# Reshaping a nanobody against HapK

The target is the bacterial REDY-like protein HapK: MPIVRFVFAALKPGVSAADYERFEREVDYVTAARLKTIVSYRTHRITETGAGLSGGPWDYVERIEVTDRAAYEVELALAGKELIDELYEKYLDKSKTVSVWSELVEP

The starting nanobody, numbered sequentially along its chain: QVQLQESGGGSVQAGGSLRLSCVASGSDFSIYNMDWYRQAPGKQRELVAGISSVDITVYGDFVKGRFTISRDNAKNTVYLQMDSLKPEDTAVYYCAAGIFRDPDDIEIYWGHGTQVTVSS

Predicted complex (target, then binder):
């Protein structure tokens, strides 16, 4: 059963989207590919929001599919700390980050 | 804040076994994910094994069933049973305690390390 974490994130004021997206491709995607608990990690730029969410604070949504939530949290807490610290120091506004955990509704 | 102390390292011949222990103090041990990492000279630190606060385990690929992580919350202790040791397992082994809180809050503490040496 696919277990997916969605993370909604906003850039800090003045941060270049191109710079953040380069960091995602060159650092985040590479790091995620080395982790045992991450099946797939991709960042999506929000290009349009539907009615009722216009003017929302987020610029990106990340989709992180994992093998098991508890195992992922073990691995991420230790292997991911430097990366997460750099993201919020340089690129993302941590006060606006929200996340949800989900399970696929199977056909 | 959590203080961690490793023990049980030492020298052993290839094919032998060792059991590492890590005792935690200072905070409620039961809420932390506990890991063992190792670092050989000139190499990057790598995950050996991890066990969550709910006993879900993760192992590095090189382990291949030779090591077993476990925890005893009543004793604030995490263990690494190391069997079928190889010279390649020679490293300083570090205990670490971490907790991840959504969305992206990480708290982590490291032990001082214990040397494991495996001779051929």
């Amino acid at each position: 059963m696919p277990i997916v974490r969605f993370v909604f994130a906003a850039l800090k004021p003045g941060v270049s989207a191109a710079d953040y997206e380069r960091f995602e491709r060159e650092v985040d995607y590479v790091t995620a590919a080395r982790l045992k608990t991450i099946v797939s990690y991709r960042t999506h730029r929000i290009t349009e929001t539907g009615a009722g969410l216009s003017g929302g604070p987020w610029d990106y949504v990340e989709r992180i599919e994992v093998t098991d939530r508890a195992a992922y949290e073990v691995e991420l807490a230790l292997a991911g700390k430097e990366l997460i610290d750099e993201l919020y120091e340089k690129y993302l506004d941590k006060s606006k980050t929200v996340s949800v955990w989900s399970e696929l509704v199977e056909p | 804040q959590v203080q961690l102390q490793e023990s049980g390292g030492g020298s052993v011949q290839a094919g032998g076994s060792l059991r590492l222990s890590c005792v935690a103090s200072g905070s409620d041990f039961s809420i932390y994910n506990m890991d063992w990492y190792r670092q050989a000279p000139g190499k990057q630190r790598e995950l050996v094994a991890g066990i969550s606060s709910v006993d879900i385990t993760v192992y590095g690929d090189f382990v291949k069933g030779r090591f077993t992580i476990s925890r005893d919350n009543a004793k604030n202790t995490v263990y690494l049973q190391m069997d079928s040791l190889k010279p390649e397992d020679t490293a300083v082994y570090y205990c670490a305690a971490g907790i991840f809180r959504d969305p992206d809050d990480i708290e982590i503490y490291w032990g001082h390390g214990t040397q494991v040496t495996v001779s051929s």

Every structure and change in binding here is predicted, not measured.

## Mutant 1

Problem: How is binding affected by glycine in place of the nanobody's Asn33 (CDR1), with leucine, phenylalanine and arginine in place of Phe100, Pro103 and Ile108 (CDR3)?

Solution: Negatively, the prediction says, so the starting design remains the running best. No reliable pose emerges. Originally, Asn33 touches HapK's Val74, Phe100 its Arg5, Glu73 and Leu76, and Pro103 its Arg5 and Thr97. Ile108 lies against the target's Leu78 and Lys81, which might repel arginine, but no replacement can be singled out.

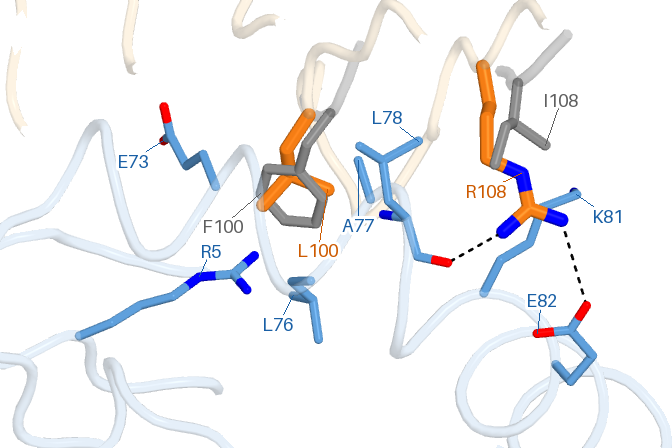
Arginine in place of Ile108 and leucine in place of Phe100 near HapK's Arg5, Glu73, Leu78 and Lys81, with old side chains gray, new ones orange and target residues blue. The close-ups each come from a single predicted structure, whose polar contacts are dashed; some don't hold up in repeat predictions, and the text doesn't count them.

## Mutant 2

Problem: Would leucine, glycine, leucine and glutamate in place of CDR3's Phe100, Asp104, Ile106 and Ile108, respectively, disrupt binding?

Solution: Yes, predicted binding weakens, and the running best stands. The pose is uncertain, but glycine cannot reproduce Asp104's salt bridge to HapK's Arg5 or its hydrogen bond to Tyr88. Glutamate also puts charge where Ile108 offers nonpolar packing.

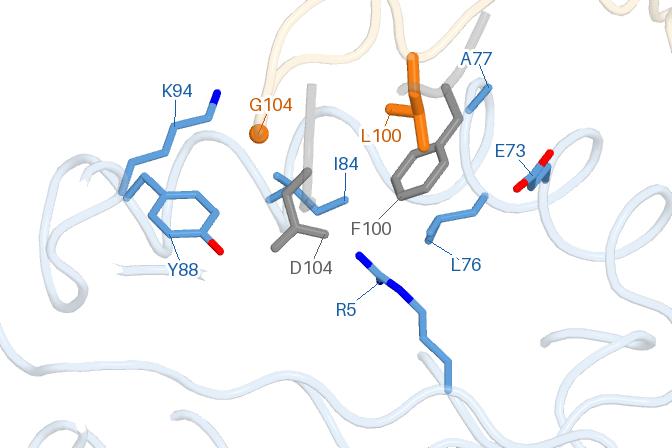
Glycine in place of Asp104 and leucine in place of Phe100, overlaid on the earlier pose near HapK's Arg5, Leu76 and Tyr88.

## Mutant 3

Problem: Is binding preserved with asparagine in place of Gly50 (CDR2), lysine in place of Ile99 and tyrosine in place of Phe100 (both CDR3)?

Solution: No, it is predicted to fall, and the mutant is dropped. Gly50 only grazes HapK's Val74, and Ile99 has no lasting contact. Without a dependable new pose, the contacts leave the loss unexplained.

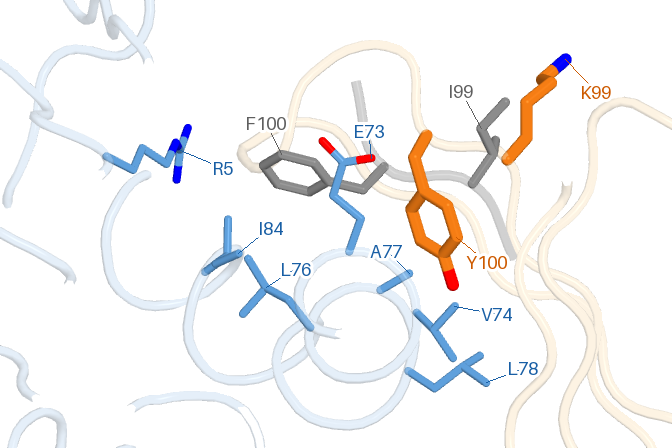
Tyrosine in place of Phe100 and lysine in place of Ile99, overlaid on the earlier pose near HapK's Glu73, Val74 and Leu76.

## Mutant 4

Problem: What is the impact of valine, isoleucine and histidine in place of CDR2's Ile56, Val58 and Tyr59?

Solution: Positive, by prediction, making this the running best. Val56 keeps the packing on HapK's Ala70 and Ala71, while the longer Ile58 trades Ala71 for Val74 and Glu75. His59 loses a backbone hydrogen bond to the target's Lys36. A better fit along the helix may explain the gain.

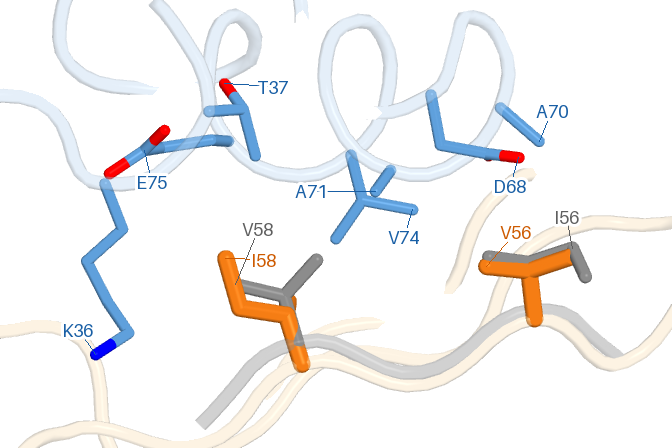
Valine in place of Ile56 and isoleucine in place of Val58 beside HapK's Ala70, Ala71, Val74 and Glu75.

## Mutant 5

Problem: Would glycine in place of Asn33 and leucine in place of Ile58 disrupt binding?

Solution: Yes, severely in the model, so neither is kept. Both original residues rest on HapK's Val74, and the mutant finds no convincing pose. Removing one side chain and shifting the other's branch point may spoil that shared grip.

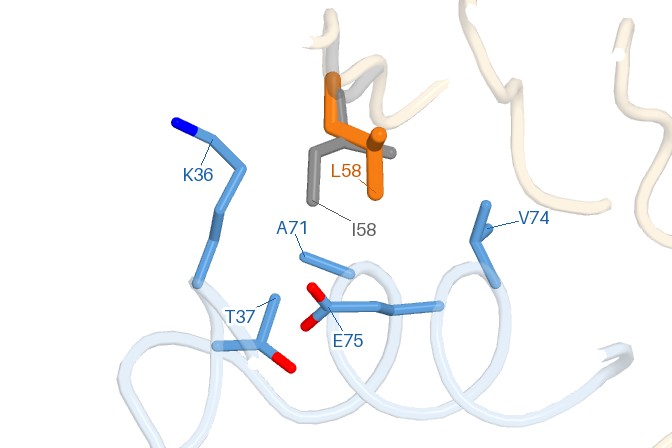
Leucine in place of Ile58, overlaid on the earlier pose near HapK's Val74 and Glu75.

## Mutant 6

Problem: Does binding survive tyrosine, isoleucine, serine and glutamate in place of Gly50, Val56, Ile58 and Pro103?

Solution: It is predicted to drop sharply, leaving the running best unchanged. No pose is trustworthy. Serine offers little to pack against HapK's Val74, and glutamate may loosen the loop where rigid Pro103 meets the target's Arg5, Thr97 and Val98.

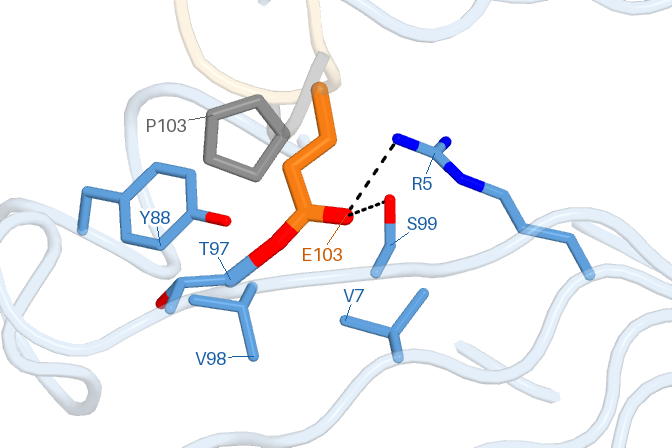
Glutamate in place of Pro103 near HapK's Arg5, Thr97 and Val98.

## Mutant 7

Problem: How would you describe the impact of threonine in place of Asn33?

Solution: Negative, the model suggests, so asparagine stays. Asn33 packs against HapK's Val74, whereas threonine only brushes it, perhaps for lack of reach. A hydrogen bond gained between the nanobody's Asp102 and the target's Trp101 apparently cannot compensate.

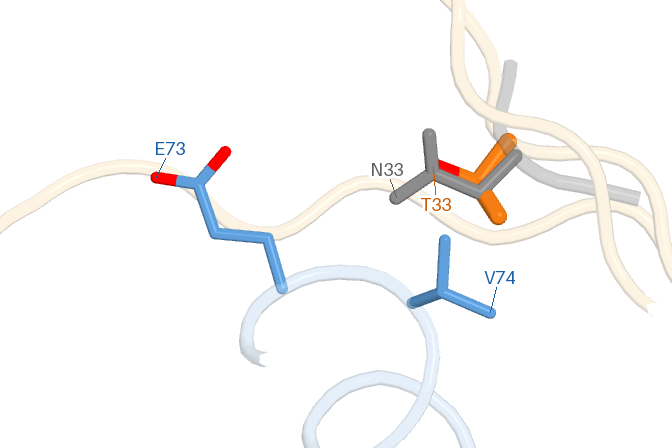
Threonine in place of Asn33 beside HapK's Glu73 and Val74.

## Mutant 8

Problem: Would tyrosine, glutamate and tyrosine in place of Ile58, Pro103 and Asp104 disrupt binding?

Solution: Yes, the computed loss is large, and all three are discarded. With no credible pose, the cause is conjecture: Tyr58 may crowd HapK's Val74, while CDR3 gives up both a rigid proline and the aspartate paired with the target's Arg5.

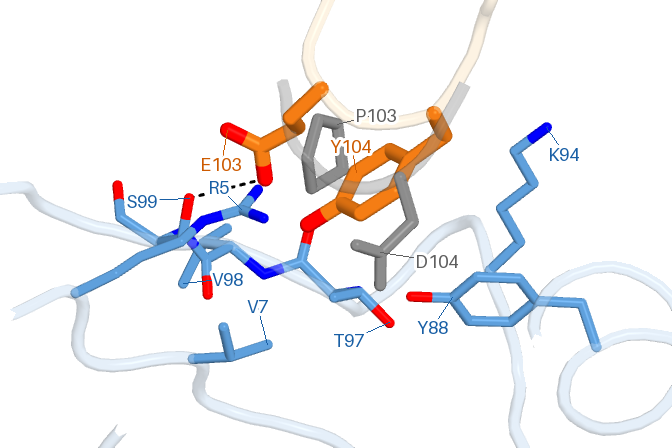
Tyrosine in place of Asp104 and glutamate in place of Pro103 near HapK's Arg5, Tyr88 and Thr97.

## Mutant 9

Problem: Is binding preserved with phenylalanine in place of Asp104 and glutamate in place of Ile106?

Solution: No, predicted binding is greatly reduced, and the running best holds. The pose is unresolved, but the chemistry looks mismatched. Phenylalanine cannot form a salt bridge with HapK's Arg5, and glutamate brings charge to Ile106's largely nonpolar seat on the target's Leu76, Ala77, Lys81 and Ile84.

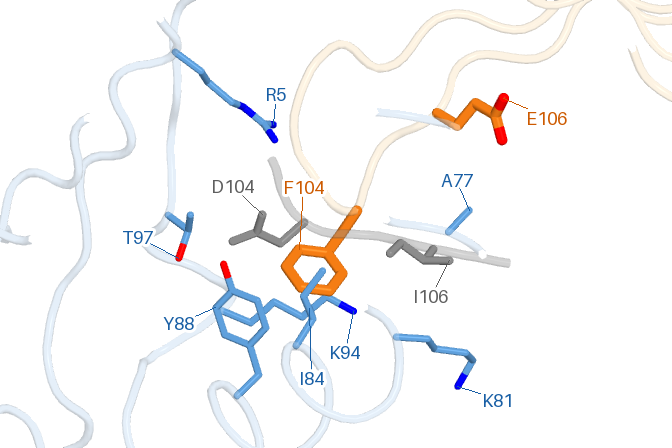
Phenylalanine in place of Asp104 and glutamate in place of Ile106 near HapK's Arg5, Lys81, Ile84 and Tyr88.

## Mutant 10

Problem: What is the effect of glutamate in place of both Asp35 (CDR1) and Asp102 (CDR3)?

Solution: Strongly positive in the prediction, and both carry forward. Glu35 packs on HapK's Val74, which aspartate hardly reaches. Glu102 keeps the salt bridge to the target's Arg5, loses one to Arg69, and hydrogen bonds to Ser99 and Trp101, though it sits near the like-charged Glu73. Extra reach may help at either position.

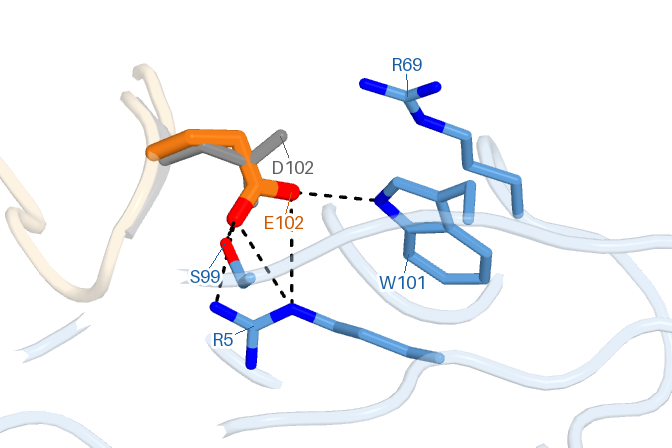
Glutamate in place of Asp102 among HapK's Arg5, Arg69, Ser99 and Trp101.

## Mutant 11

Problem: Would glycine in place of Ser52 (CDR2), with valine, glutamate and serine in place of Phe100, Pro103 and Asp105 (CDR3), disrupt binding?

Solution: Yes, a steep decline is predicted, and none is retained. No firm pose emerges. Ser52 has only glancing contacts, while Asp105 pairs with HapK's Lys94. Glu103 now appears in three heavy losses, making it a suspect, though it is never tested alone.

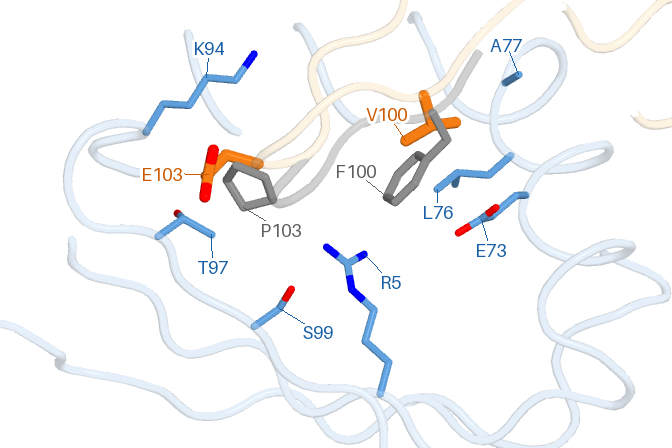
Glutamate in place of Pro103 and valine in place of Phe100 near HapK's Arg5, Leu76 and Thr97.

## Mutant 12

Problem: Is binding preserved with asparagine, tryptophan and phenylalanine in place of Phe100, Ile106 and Ile108?

Solution: No, modelled binding is far weaker, so the running best stays. The mutant has no clear pose. Both isoleucines lie against HapK's Ala77 and Lys81, where aromatic rings may be too bulky, and polar asparagine seems a poor partner for the target's Leu76.

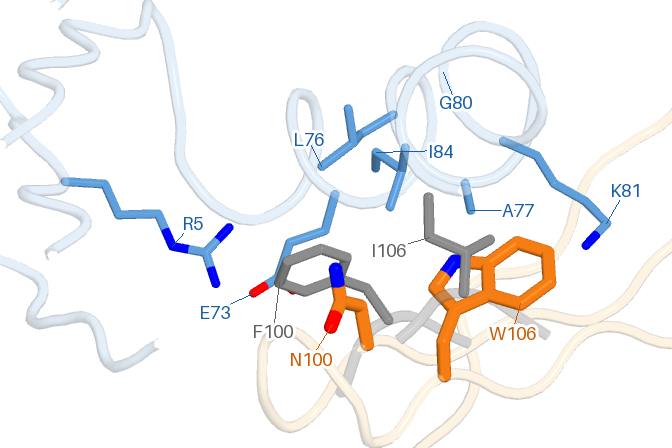
Tryptophan in place of Ile106 and asparagine in place of Phe100 near HapK's Leu76, Ala77 and Lys81.

## Mutant 13

Problem: What is the impact of tyrosine, arginine and glutamine in place of His59, Phe100 and Ile106?

Solution: Very negative, by prediction, and the mutant is set aside. No pose is dependable. Tyr59 merely restores the starting residue, so suspicion falls on the others: arginine could repel HapK's Arg5, and glutamine makes the contact with its Leu76 and Ala77 polar.

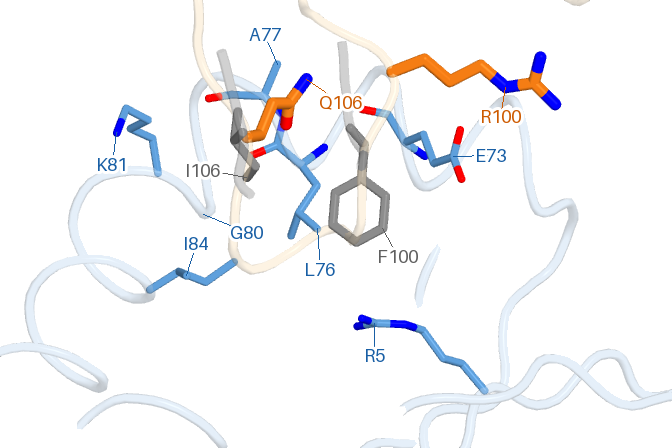
Arginine in place of Phe100 and glutamine in place of Ile106, overlaid on the earlier pose near HapK's Arg5, Leu76 and Ala77.

## Mutant 14

Problem: Would leucine in place of Phe100, on its own, disrupt binding?

Solution: No, it enhances predicted binding and joins the running best. Leucine still packs on HapK's Glu73 and Leu76 but leaves Arg5. The nanobody's Ile106 gains the target's Gly80 and Ile84, and His59 gains a backbone hydrogen bond to Lys36. Glu102 loses its bonds to HapK's Arg5 and Trp101 but escapes Glu73. The smaller side chain may let CDR3 settle better, suggesting that mutants 1 and 2 suffer from their other replacements.

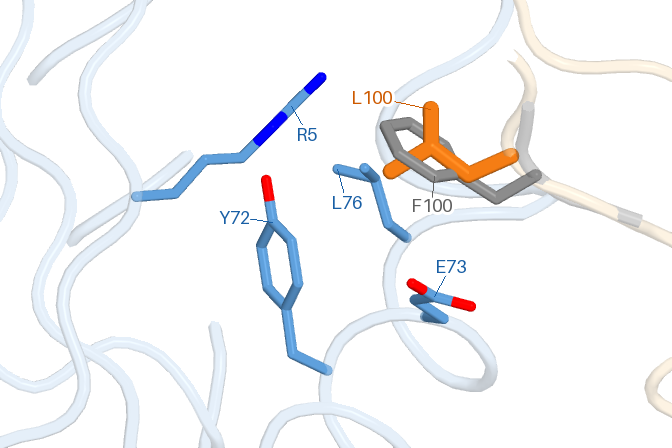
Leucine in place of Phe100 beside HapK's Arg5, Glu73 and Leu76.

## Mutant 15

Problem: Is binding preserved with alanine, asparagine, tyrosine and methionine in place of Glu35, Gly50, Asp104 and Ile106?

Solution: No, it is predicted to fall steeply, and nothing carries forward. Asn50 reaches HapK's Ala70 and Ala71, while Tyr104 packs on its Val7, Leu76, Ile84 and Tyr88 and hydrogen bonds to Glu62. However, the salt bridge to the target's Arg5 vanishes, Met106 loses a backbone hydrogen bond to Lys81, and positions 33 and 35 no longer pack on Val74. The new contacts seem unable to repay those losses.

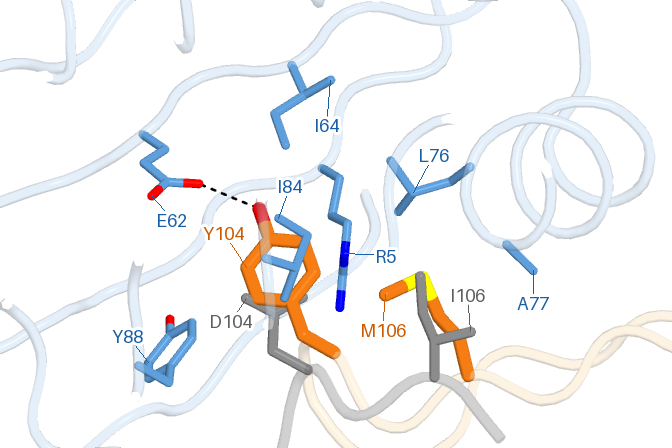
Tyrosine in place of Asp104 and methionine in place of Ile106 near HapK's Arg5, Glu62, Ile84 and Tyr88.

## Mutant 16

Problem: How is binding affected by glutamate, glycine and valine in place of Val54, Asp55 and Ile58 (CDR2), with serine in place of Asp105?

Solution: Positively, the model says, and all four are kept. Val58 holds HapK's Val74 while trading Glu75 for Ala71, and Ser105 replaces the salt bridge to its Lys94 with a hydrogen bond. Positions 54 and 55 make little or no contact, before or after. These contacts do not clearly explain the gain.

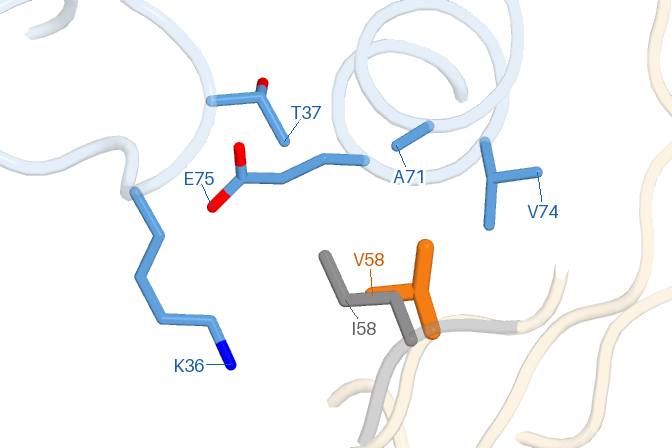
Valine in place of Ile58 beside HapK's Ala71, Val74 and Glu75.

## What HapK wants from a binder

The best design is mutant 16, which builds on mutants 4, 10 and 14 and is predicted to bind far better than the start, with a confidently modelled interface: QVQLQESGGGSVQAGGSLRLSCVASGSDFSIYNMEWYRQAPGKQRELVAGISSEGVTVHGDFVKGRFTISRDNAKNTVYLQMDSLKPEDTAVYYCAAGILREPDSIEIYWGHGTQVTVSS

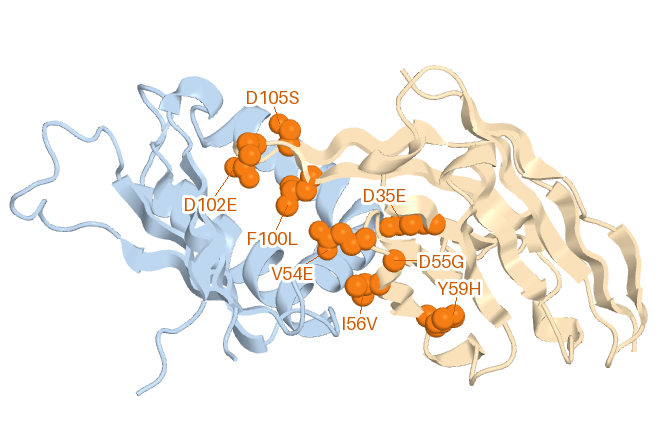
The final complex, with HapK pale blue, the nanobody pale orange and side chains that differ from the start as orange spheres.

Along HapK's helical surface from Ala70 to Ile84, the predictions favor modestly sized nonpolar side chains: valine at nanobody position 56, valine or isoleucine at 58, leucine at 100, and isoleucine at 106 and 108. Asn33 and Glu35 reach the target's Val74, while framework residues Tyr37, Arg45 and Trp110 cover its Leu78.

The predictions also favor polar anchors, notably the nanobody's Asp104 against HapK's Arg5 and Tyr88, with Pro103 and Glu102 alongside, bonding to the target's Ser99. The nanobody's Asp61 pairs with HapK's Lys36, and serine at 105 appears sufficient for its Lys94.

They disfavor threonine or glycine at 33, enlarging Gly50, replacing Pro103 or Asp104, and charged or aromatic residues at 106 and 108. Only the threonine is tested alone, so the other warnings rest on combined replacements.